# Designing a nanobody against a DUF1540 domain-containing protein

Target, a DUF1540 domain-containing protein from Bacillota: MTKLNCCVESCAFNKSECCCLNNIEVGGHKAEAPTNTCCQSFEEKSEAFTNDAMEPEMHLEVACEAKNCVYNSQGMCDAEHIDIAGISASAIGETLCATFHCE

Starting nanobody, the first template: QVQLVESGGRLVQTGGSLRLSCAASGDSFSNITMGWFRQAPGKEREFVAAIYRVGNITYYADSVAGRFTISRDNAKNTVALQMNSLKPEDTAIYYCAARLVTRSRPATDYWGQGTQVTVSS

The predicted pose of the binder on its target:
Amino acid sequence: MTKLNCCVESCAFNKSECCCLNNIEVGGHKAEAPTNTCCQSFEEKSEAFTNDAMEPEMHLEVACEAKNCVYNSQGMCDAEHIDIAGISASAIGETLCATFHCE
Amino acid sequence: QVQLVESGGRLVQTGGSLRLSCAASGDSFSNITMGWFRQAPGKEREFVAAIYRVGNITYYADSVAGRFTISRDNAKNTVALQMNSLKPEDTAIYYCAARLVTRSRPATDYWGQGTQVTVSS
């Protein structure tokens, strides 16, 4: 379980910079920098599909395709805390994992 | 492009049950959040239920919570709405909706043509 902070306020699952999902997927196979990653679970808010009844999760499971990230353990993130960025994102590719680090 | 075809709307008695179905065809079905909306005569279209593409997370409008269940079958590219304990207030045209989420473009919403549900008192 990883503590998540998400500044992507345009995401349907964002509440108070937390995520209402209990698991997410981070993309970025062969990423070399945070900008090569993304939150695959991102979905842009819409007037029709916005759900005010969802509750944010403080900790959640993070699956991650970026196997070269120092925090990736067999496709899962083992970082204690991650940040998802991409203010005003309207598509998955405009999001990123700011915590990504490769050696 | 996503095309949506609803089916299953009909006349039912108060307290009865009805199952609506929506078949989705077109591009990347795995990237689609599905939902149901309804519009009664003289009223605005209102949200009923949704099932997100991520984790099959579901949520419902307060007016139908506990009575309606949304489900999806990704193998058949369908979504269903099981409606139990129907009330005359549930009378409406029910629309299937889909939201296509892509890597590079803003999300696009698609709508079906609607199926009529009438609940007699």
């Amino acid at each position: 379980m990883t503590k998540l902070n998400c500044c992507v306020e345009s995401c349907a699952f964002n509440k108070s910079e937390c995520c209402c999902l209990n698991n997410i997927e981070v993309g970025g196979h062969k990423a070399e920098a945070p900008t090569n990653t993304c939150c695959q679970s991102f979905e842009e808010k819409s007037e029709a599909f916005t759900n005010d009844a969802m509750e944010p999760e403080m900790h959640l499971e993070v699956a991650c395709e970026a196997k070269n990230c120092v925090y990736n353990s067999q496709g899962m993130c083992d970082a204690e805390h991650i940040d998802i960025a991409g203010i005003s994102a309207s598509a998955i590719g405009e999001t990123l994992c700011a915590t990504f680090h490769c050696e | 492009q996503v095309q949506l075809v609803e089916s299953g709307g009909r006349l039912v008695q108060t307290g009865g049950s009805l199952r609506l179905s929506c078949a989705a065809s077109g591009d990347s079905f795995s990237n689609i959040t599905m939902g149901w909306f309804r519009q009664a005569p003289g009223k605005e279209r209102e949200f009923v239920a949704a099932i997100y593409r991520v984790g099959n997370i579901t949520y419902y409008a307060d007016s139908v919570a506990g009575r309606f269940t949304i489900s999806r079958d990704n193998a058949k590219n369908t979504v269903a709405l099981q409606m139990n304990s129907l009330k005359p207030e549930d009378t409406a045209i029910y629309y299937c909706a889909a939201r296509l989420v892509t890597r590079s473009r803003p999300a696009t919403d698609y709508w079906g043509q609607g199926t009529q549900v009438t609940v007699s008192s």

The structures and the effects of every edit were computed from modelled interfaces, not measured by experiment. Residues are numbered straight along each chain as shown.

## CDR3 beside Ile92 and Glu43

Problem: Arg103 sits in the binder's CDR3, where its backbone hydrogen-bonds with the backbone of target Ile92 and Gly93. Its side chain has no listed contact. What does Arg103 to Tyr do?

Solution: The mutant is expected to be a stronger binder, and it becomes the template. Tyr103 keeps both backbone hydrogen bonds and adds side-chain packing on the target's Cys38, Ile92 and Gly93. An aromatic ring probably suits this largely nonpolar patch better than a charged chain.

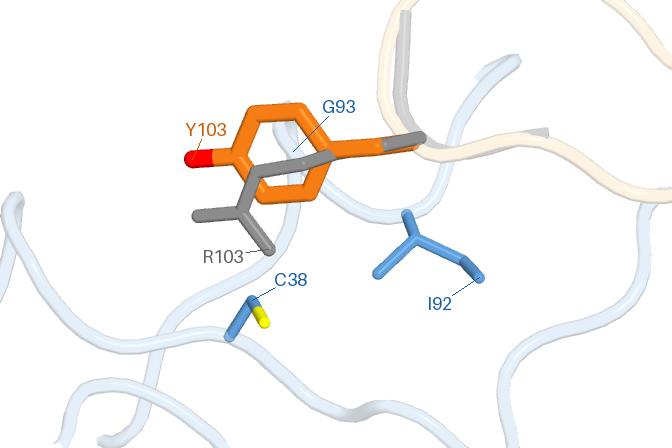
Arg103 to Tyr beside target Cys38, Ile92 and Gly93, with the old side chain in gray, the new one in orange and the target in blue. Here and below, any dashes link polar atoms that lie close in one sampled model; the text counts only contacts that most of the models share.

Problem: Arg99, also in CDR3, packs on target Glu43 and Ser46. Its side chain hydrogen-bonds to Ser46 and to the backbone of Glu44. How does Arg99 to Lys compare?

Solution: Lys99 is favored by the calculation and joins the template. It gives up Ser46 but keeps the bond to the Glu44 backbone, packs on Glu43 and Phe49, and forms a salt bridge with Glu43. Nearby, the backbone of binder Ala107 gains a hydrogen bond to Glu44. The new pairing of opposite charges is a likely reason for the gain.

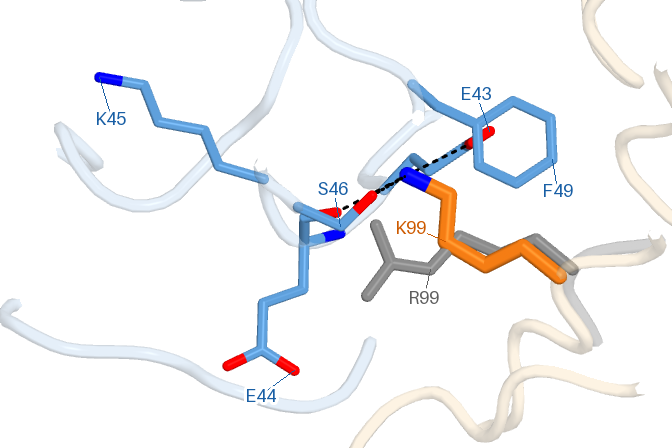
Arg99 to Lys near target Glu43, Glu44, Lys45, Ser46 and Phe49.

## CDR2 against Phe13

Problem: Tyr52 and Val54 are CDR2 neighbors. Tyr52 packs on target Phe13 and Glu43, and Val54 on Phe13, Leu21 and Ser41. What follows from Tyr52 to Lys with Val54 to Ala?

Solution: Predicted affinity falls steeply, and the template stays as it was. The model gives no reliable placement for this mutant, so its contacts can't be read. Both edits remove nonpolar surface from a greasy patch, which may be the cause, but the pair doesn't show which one matters more.

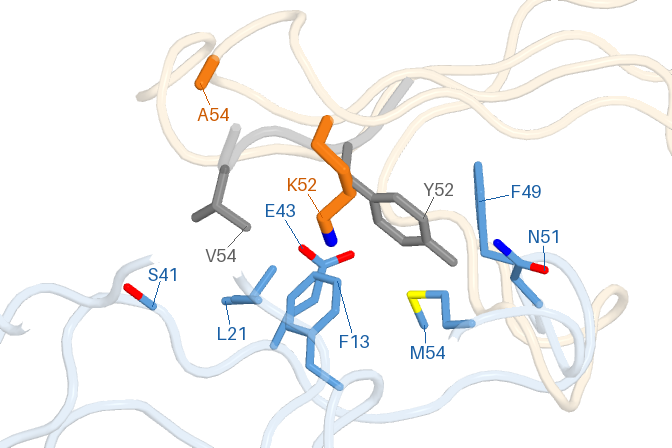
Tyr52 to Lys and Val54 to Ala, laid onto the earlier pose near target Phe13, Leu21, Ser41 and Glu43.

Problem: Tyr52 still rests on target Phe13 and Glu43. What happens with Tyr52 to Asn alone, a small polar residue in place of the ring?

Solution: By the score, this mutant is far inferior, and it is set aside. Again no dependable pose emerges. With only one residue changed, the loss belongs to position 52, and the likeliest reason is that Asn can't replace the ring's broad contact with Phe13.

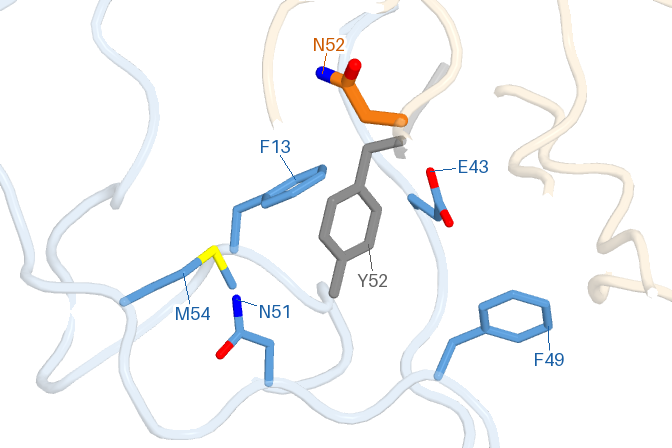
Tyr52 to Asn, laid onto the earlier pose near target Phe13, Glu43 and Met54.

Problem: Three edits come together here: Tyr52 to Arg, Tyr59 to Arg and Ala107 to Ile. Tyr52 covers target Phe13 and Glu43, Tyr59 (also CDR2) packs on Asn51, and the backbone of Ala107 in CDR3 hydrogen-bonds to Glu44. How does the trio fare?

Solution: The calculation strongly disfavors it, so the template is unchanged. The binding pose is too uncertain to assign new contacts. Losing two aromatic rings at once may well hurt, but the separate shares of the three edits are unknown.

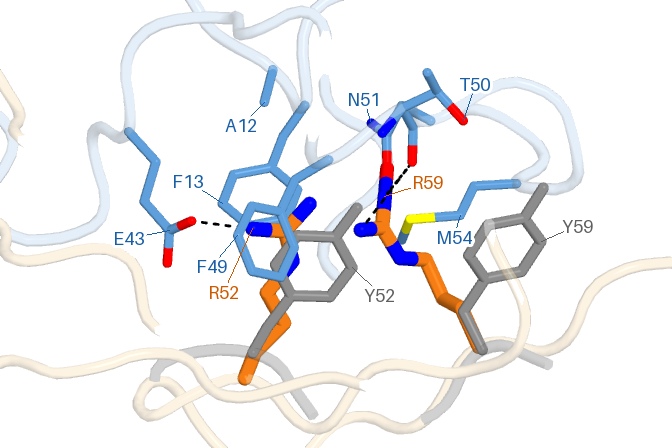
Tyr52 to Arg and Tyr59 to Arg near target Phe13, Glu43, Asn51 and Met54.

Problem: Another trio pairs Tyr52 to Ala and Tyr59 to Val with Tyr103 to Phe. The first two tyrosines touch target Phe13, Glu43 and Asn51. Tyr103 packs on Cys38, Ile92 and Gly93 and shares backbone hydrogen bonds with the last two. What is the result?

Solution: The mutant is expected to be a much weaker binder and goes no further. Its pose, too, is unreliable. Phe103 keeps an aromatic ring, so the shrinkage at 52 and 59 is the more natural suspect, though this trial can't separate them.

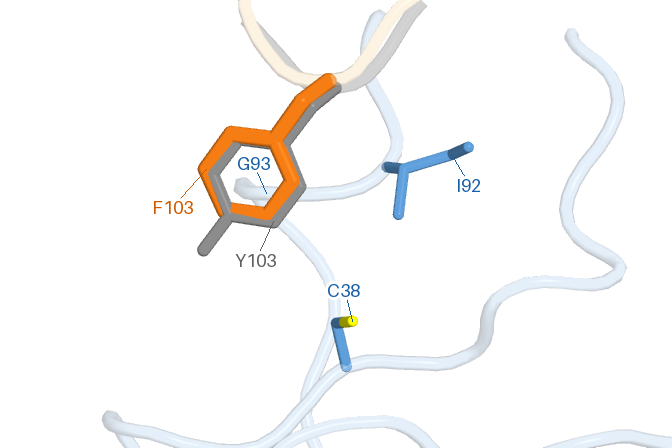
Tyr103 to Phe near target Cys38, Ile92 and Gly93.

## CDR3 along Glu44 and Ser90, with CDR1

Problem: Pro106 in CDR3 packs on target Ser90, while nearby Asp109 has no steady target contact. What do Pro106 to Arg and Asp109 to Glu do together?

Solution: The modelled interface improves, and both edits enter the template. Arg106 still packs on Ser90 and adds packing and a salt bridge with target Glu44. Glu109 makes only glancing contact with Ser46, Ala48 and Phe49, and Ala107 loses its backbone bond to Glu44. The new charge pair at Glu44 may help, but the gain belongs to the two edits jointly.

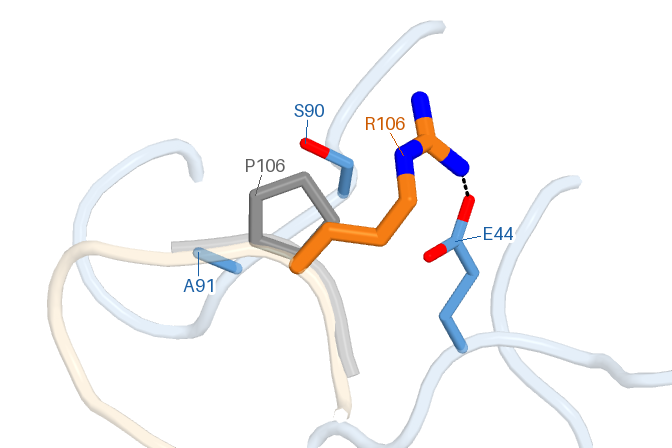
Pro106 to Arg near target Glu44, Ser90 and Ala91.

Problem: The next mutant combines Ser28 to Thr and Ile32 to Leu, both in CDR1, with Val101 to Thr in CDR3. Neither CDR1 residue holds a steady target contact; Val101 packs on target Glu43 and Ile92. Where does this leave the score?

Solution: This mutant is superior by the score and becomes the new template. Thr101 keeps Ile92 but drops Glu43, and the new CDR1 residues still make no steady contact. The Ala107 backbone bond to Glu44 returns, while Val54 loses Ser41. These mixed changes don't clearly explain the gain, nor do they say which edit brings it.

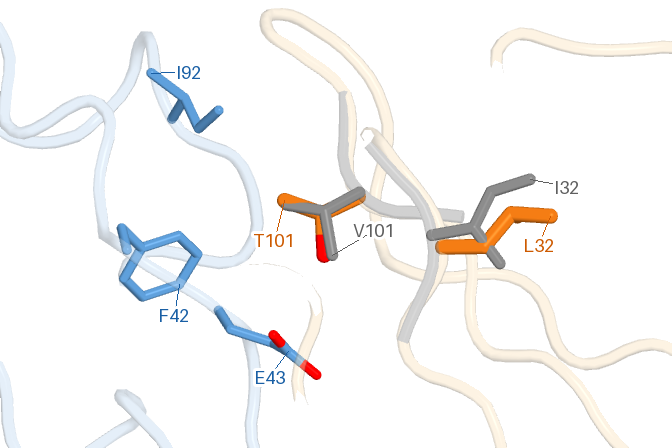
Val101 to Thr and Ile32 to Leu near target Phe42, Glu43 and Ile92.

Problem: Ser104, at the edge of CDR3, only grazes target Ala91. Does a longer, negatively charged side chain, Ser104 to Glu, alter the prediction?

Solution: Predicted affinity is essentially level, and the template is kept. Glu104 also just grazes Ala91, which fits the flat result. The one other shift is that Val54 regains packing on target Ser41.

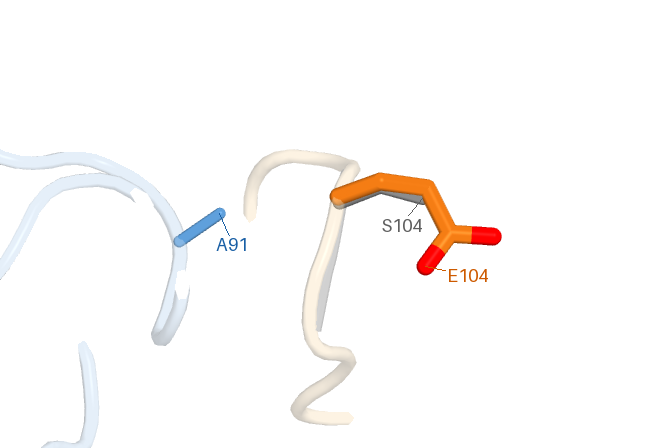
Ser104 to Glu beside target Ala91.

## CDR1 under Phe49

Problem: Gly35, at the end of CDR1, lightly touches target Phe49. What does Gly35 to Val do, adding a branched nonpolar side chain?

Solution: The modelled interface deteriorates badly, and the edit is dropped. Val35 itself packs on Phe49, but binder Phe37 and Ala50 lose their packing on that same residue, and Tyr52 loses Met54. Scattered gains by Val54, Tyr59 and Glu109 don't make up for this. The added bulk probably displaces better-placed neighbors.

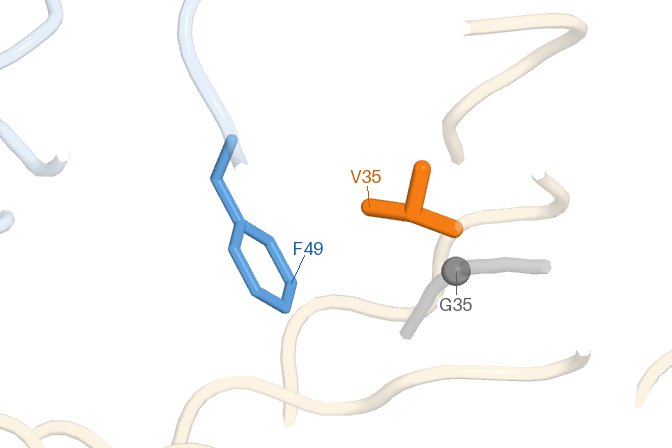
Gly35 to Val beside target Phe49.

## CDR3 charges facing Glu43 and Glu44

Problem: Arg106 packs on target Glu44 and Ser90 and forms a salt bridge with Glu44. What does Arg106 to Pro cost or gain?

Solution: Neither, to any real degree: the score barely moves, and the template keeps Arg106. Pro106 holds on to Ser90 but loses all contact with Glu44. That salt bridge therefore seems to add little here, perhaps because the site is exposed to water.

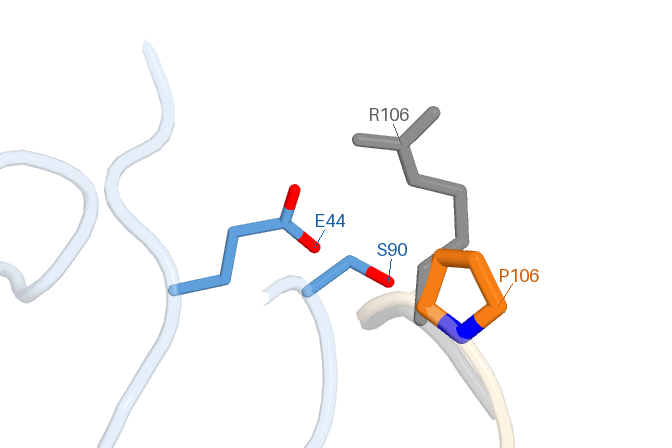
Arg106 to Pro near target Glu44 and Ser90.

Problem: Lys99 has a salt bridge with target Glu43, packing on Glu43 and Phe49, and a hydrogen bond to the Glu44 backbone. Arg106 pairs with Glu44. What if the two swap types, Lys99 to Arg with Arg106 to Lys?

Solution: The mutant is expected to be a weaker binder, so the template stands. Lys106 keeps the Glu44 salt bridge and Ser90. Arg99 bonds to the backbone of Glu44 and Lys45 and to Ser46, yet loses Glu43 altogether. That lost charge pair is a plausible cause, though two edits changed at once.

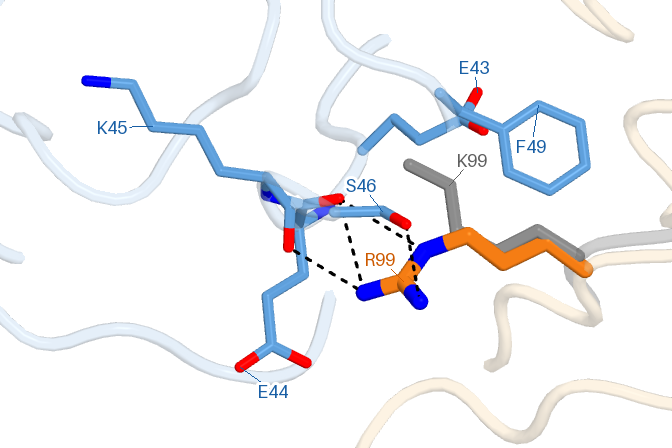
Lys99 to Arg near target Glu43, Glu44, Lys45, Ser46 and Phe49.

## CDR2 at position 52 again

Problem: In the current template, Tyr52 packs on target Phe13, Glu43 and Met54. How does Tyr52 to Asp fare?

Solution: It is heavily disfavored by the calculation and is not kept. No trustworthy pose is found. Asp lacks the ring and brings a negative charge to a site beside Glu43, also negative; either could contribute.

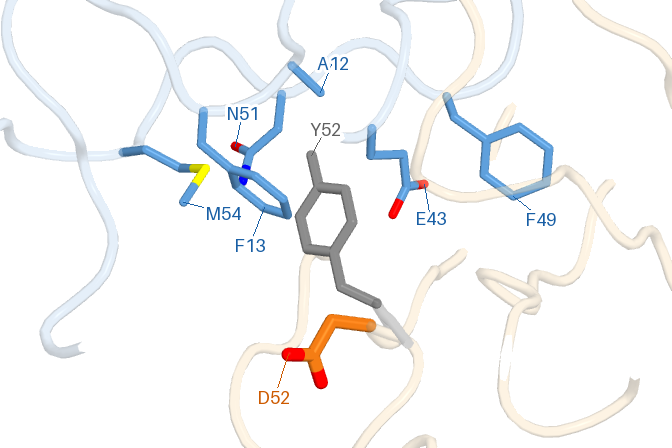
Tyr52 to Asp, laid onto the earlier pose near target Phe13, Glu43 and Met54.

Problem: Tyr52 to Lys, now tried without a second edit, reverses the charge. Can a long, positive side chain stand in for Tyr52 on Phe13, Glu43 and Met54?

Solution: Not by this prediction, which falls far below the template, so Tyr52 remains. Lys52 still packs on Phe13 and even forms a salt bridge with target Asp52, but it loses Glu43 and Met54. Binder Tyr59 also gives up its bond to the Phe49 backbone and its packing on Thr50. The new charge pair apparently doesn't repay the loss of the ring.

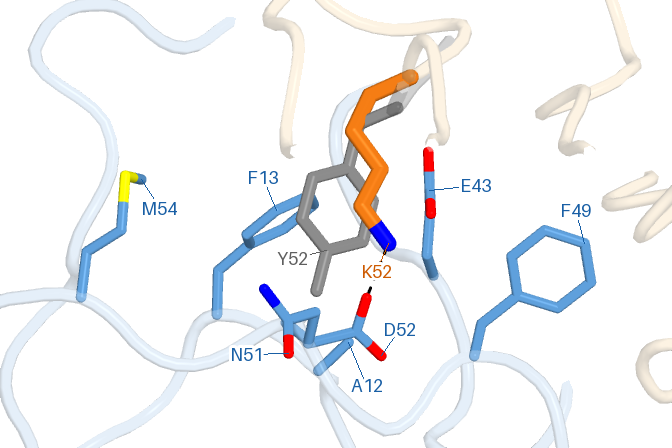
Tyr52 to Lys near target Phe13, Glu43, Asp52 and Met54.

## CDR3 at its base and outer edge

Problem: Ala98, near the start of CDR3, just brushes target Phe49. What does Ala98 to Trp, a very large aromatic, do there?

Solution: Predicted affinity drops sharply, and the edit is rejected. Trp98 touches Phe49 no more than Ala98 did. Tyr52 loses Met54 and Val54 gains Ser41, changes too small to explain the fall. Crowding by the large ring is possible, but the contacts don't show it.

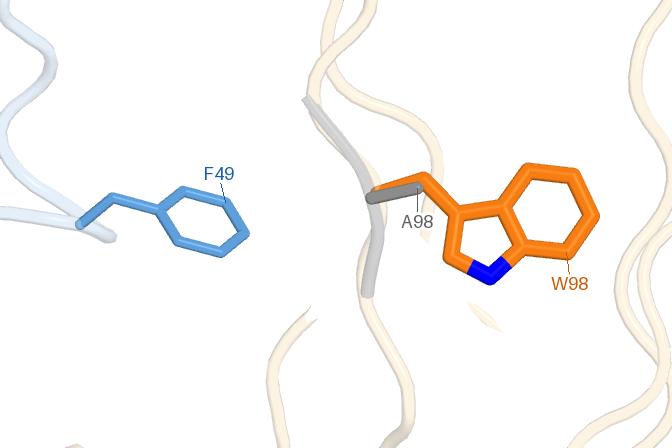
Ala98 to Trp beside target Phe49.

Problem: Arg106 packs on target Glu44 and Ser90, with a salt bridge to Glu44. What does Arg106 to Lys do on its own?

Solution: The mutant scores about level with the template, which is retained. Lys106 only skims Glu44, Ser90 and Ala91. Position 106 again looks tolerant, so in the earlier double mutant most of the predicted loss probably came from Lys99 to Arg.

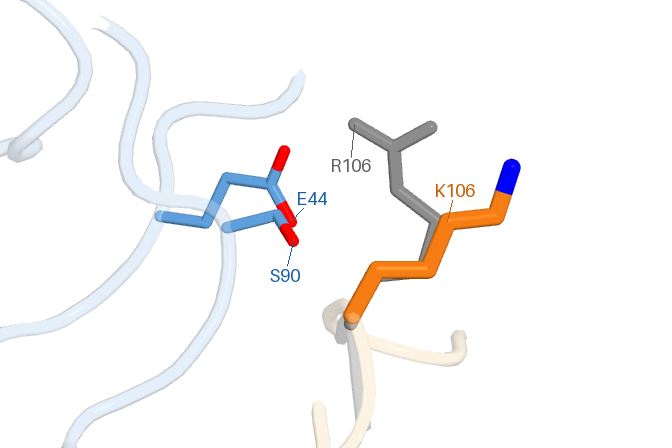
Arg106 to Lys near target Glu44 and Ser90.

## The final design

The best design overall is the template set by the Ser28 to Thr, Ile32 to Leu and Val101 to Thr mutant. It also carries Tyr103, Lys99, Arg106 and Glu109, and is predicted to be a far stronger binder than the starting nanobody.

Final nanobody: QVQLVESGGRLVQTGGSLRLSCAASGDTFSNLTMGWFRQAPGKEREFVAAIYRVGNITYYADSVAGRFTISRDNAKNTVALQMNSLKPEDTAIYYCAAKLTTYSRRATEYWGQGTQVTVSS

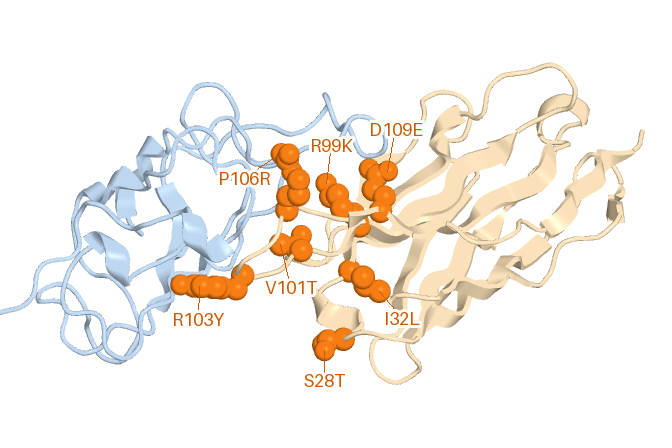
The whole final complex, with the target in pale blue, the binder in pale orange and the side chains that differ from the start as orange spheres.

## What this target wants from a binder

The predictions favor an aromatic residue at position 52, set against target Phe13, Glu43 and Met54. Asn, Asp and Lys each fail there alone, so neither polarity nor charge of either sign replaces Tyr. Tyr59 is best kept, though it was changed only alongside Tyr52.

At position 99, they favor Lys, which pairs with Glu43; both comparisons lean against Arg, one of them with a second edit present. Position 103 favors Tyr over Arg beside Ile92 and Gly93, while Phe remains unresolved. Position 106 accepts Arg, Lys or Pro, and position 104 accepts Ser or Glu, so neither looks like a strong lever.

Around target Phe49, small residues are favored at positions 35 and 98: Val and Trp there are strongly disfavored. The gains that came with Glu109, and with the Thr28, Leu32 and Thr101 set, are real in the score but can't be assigned to single residues.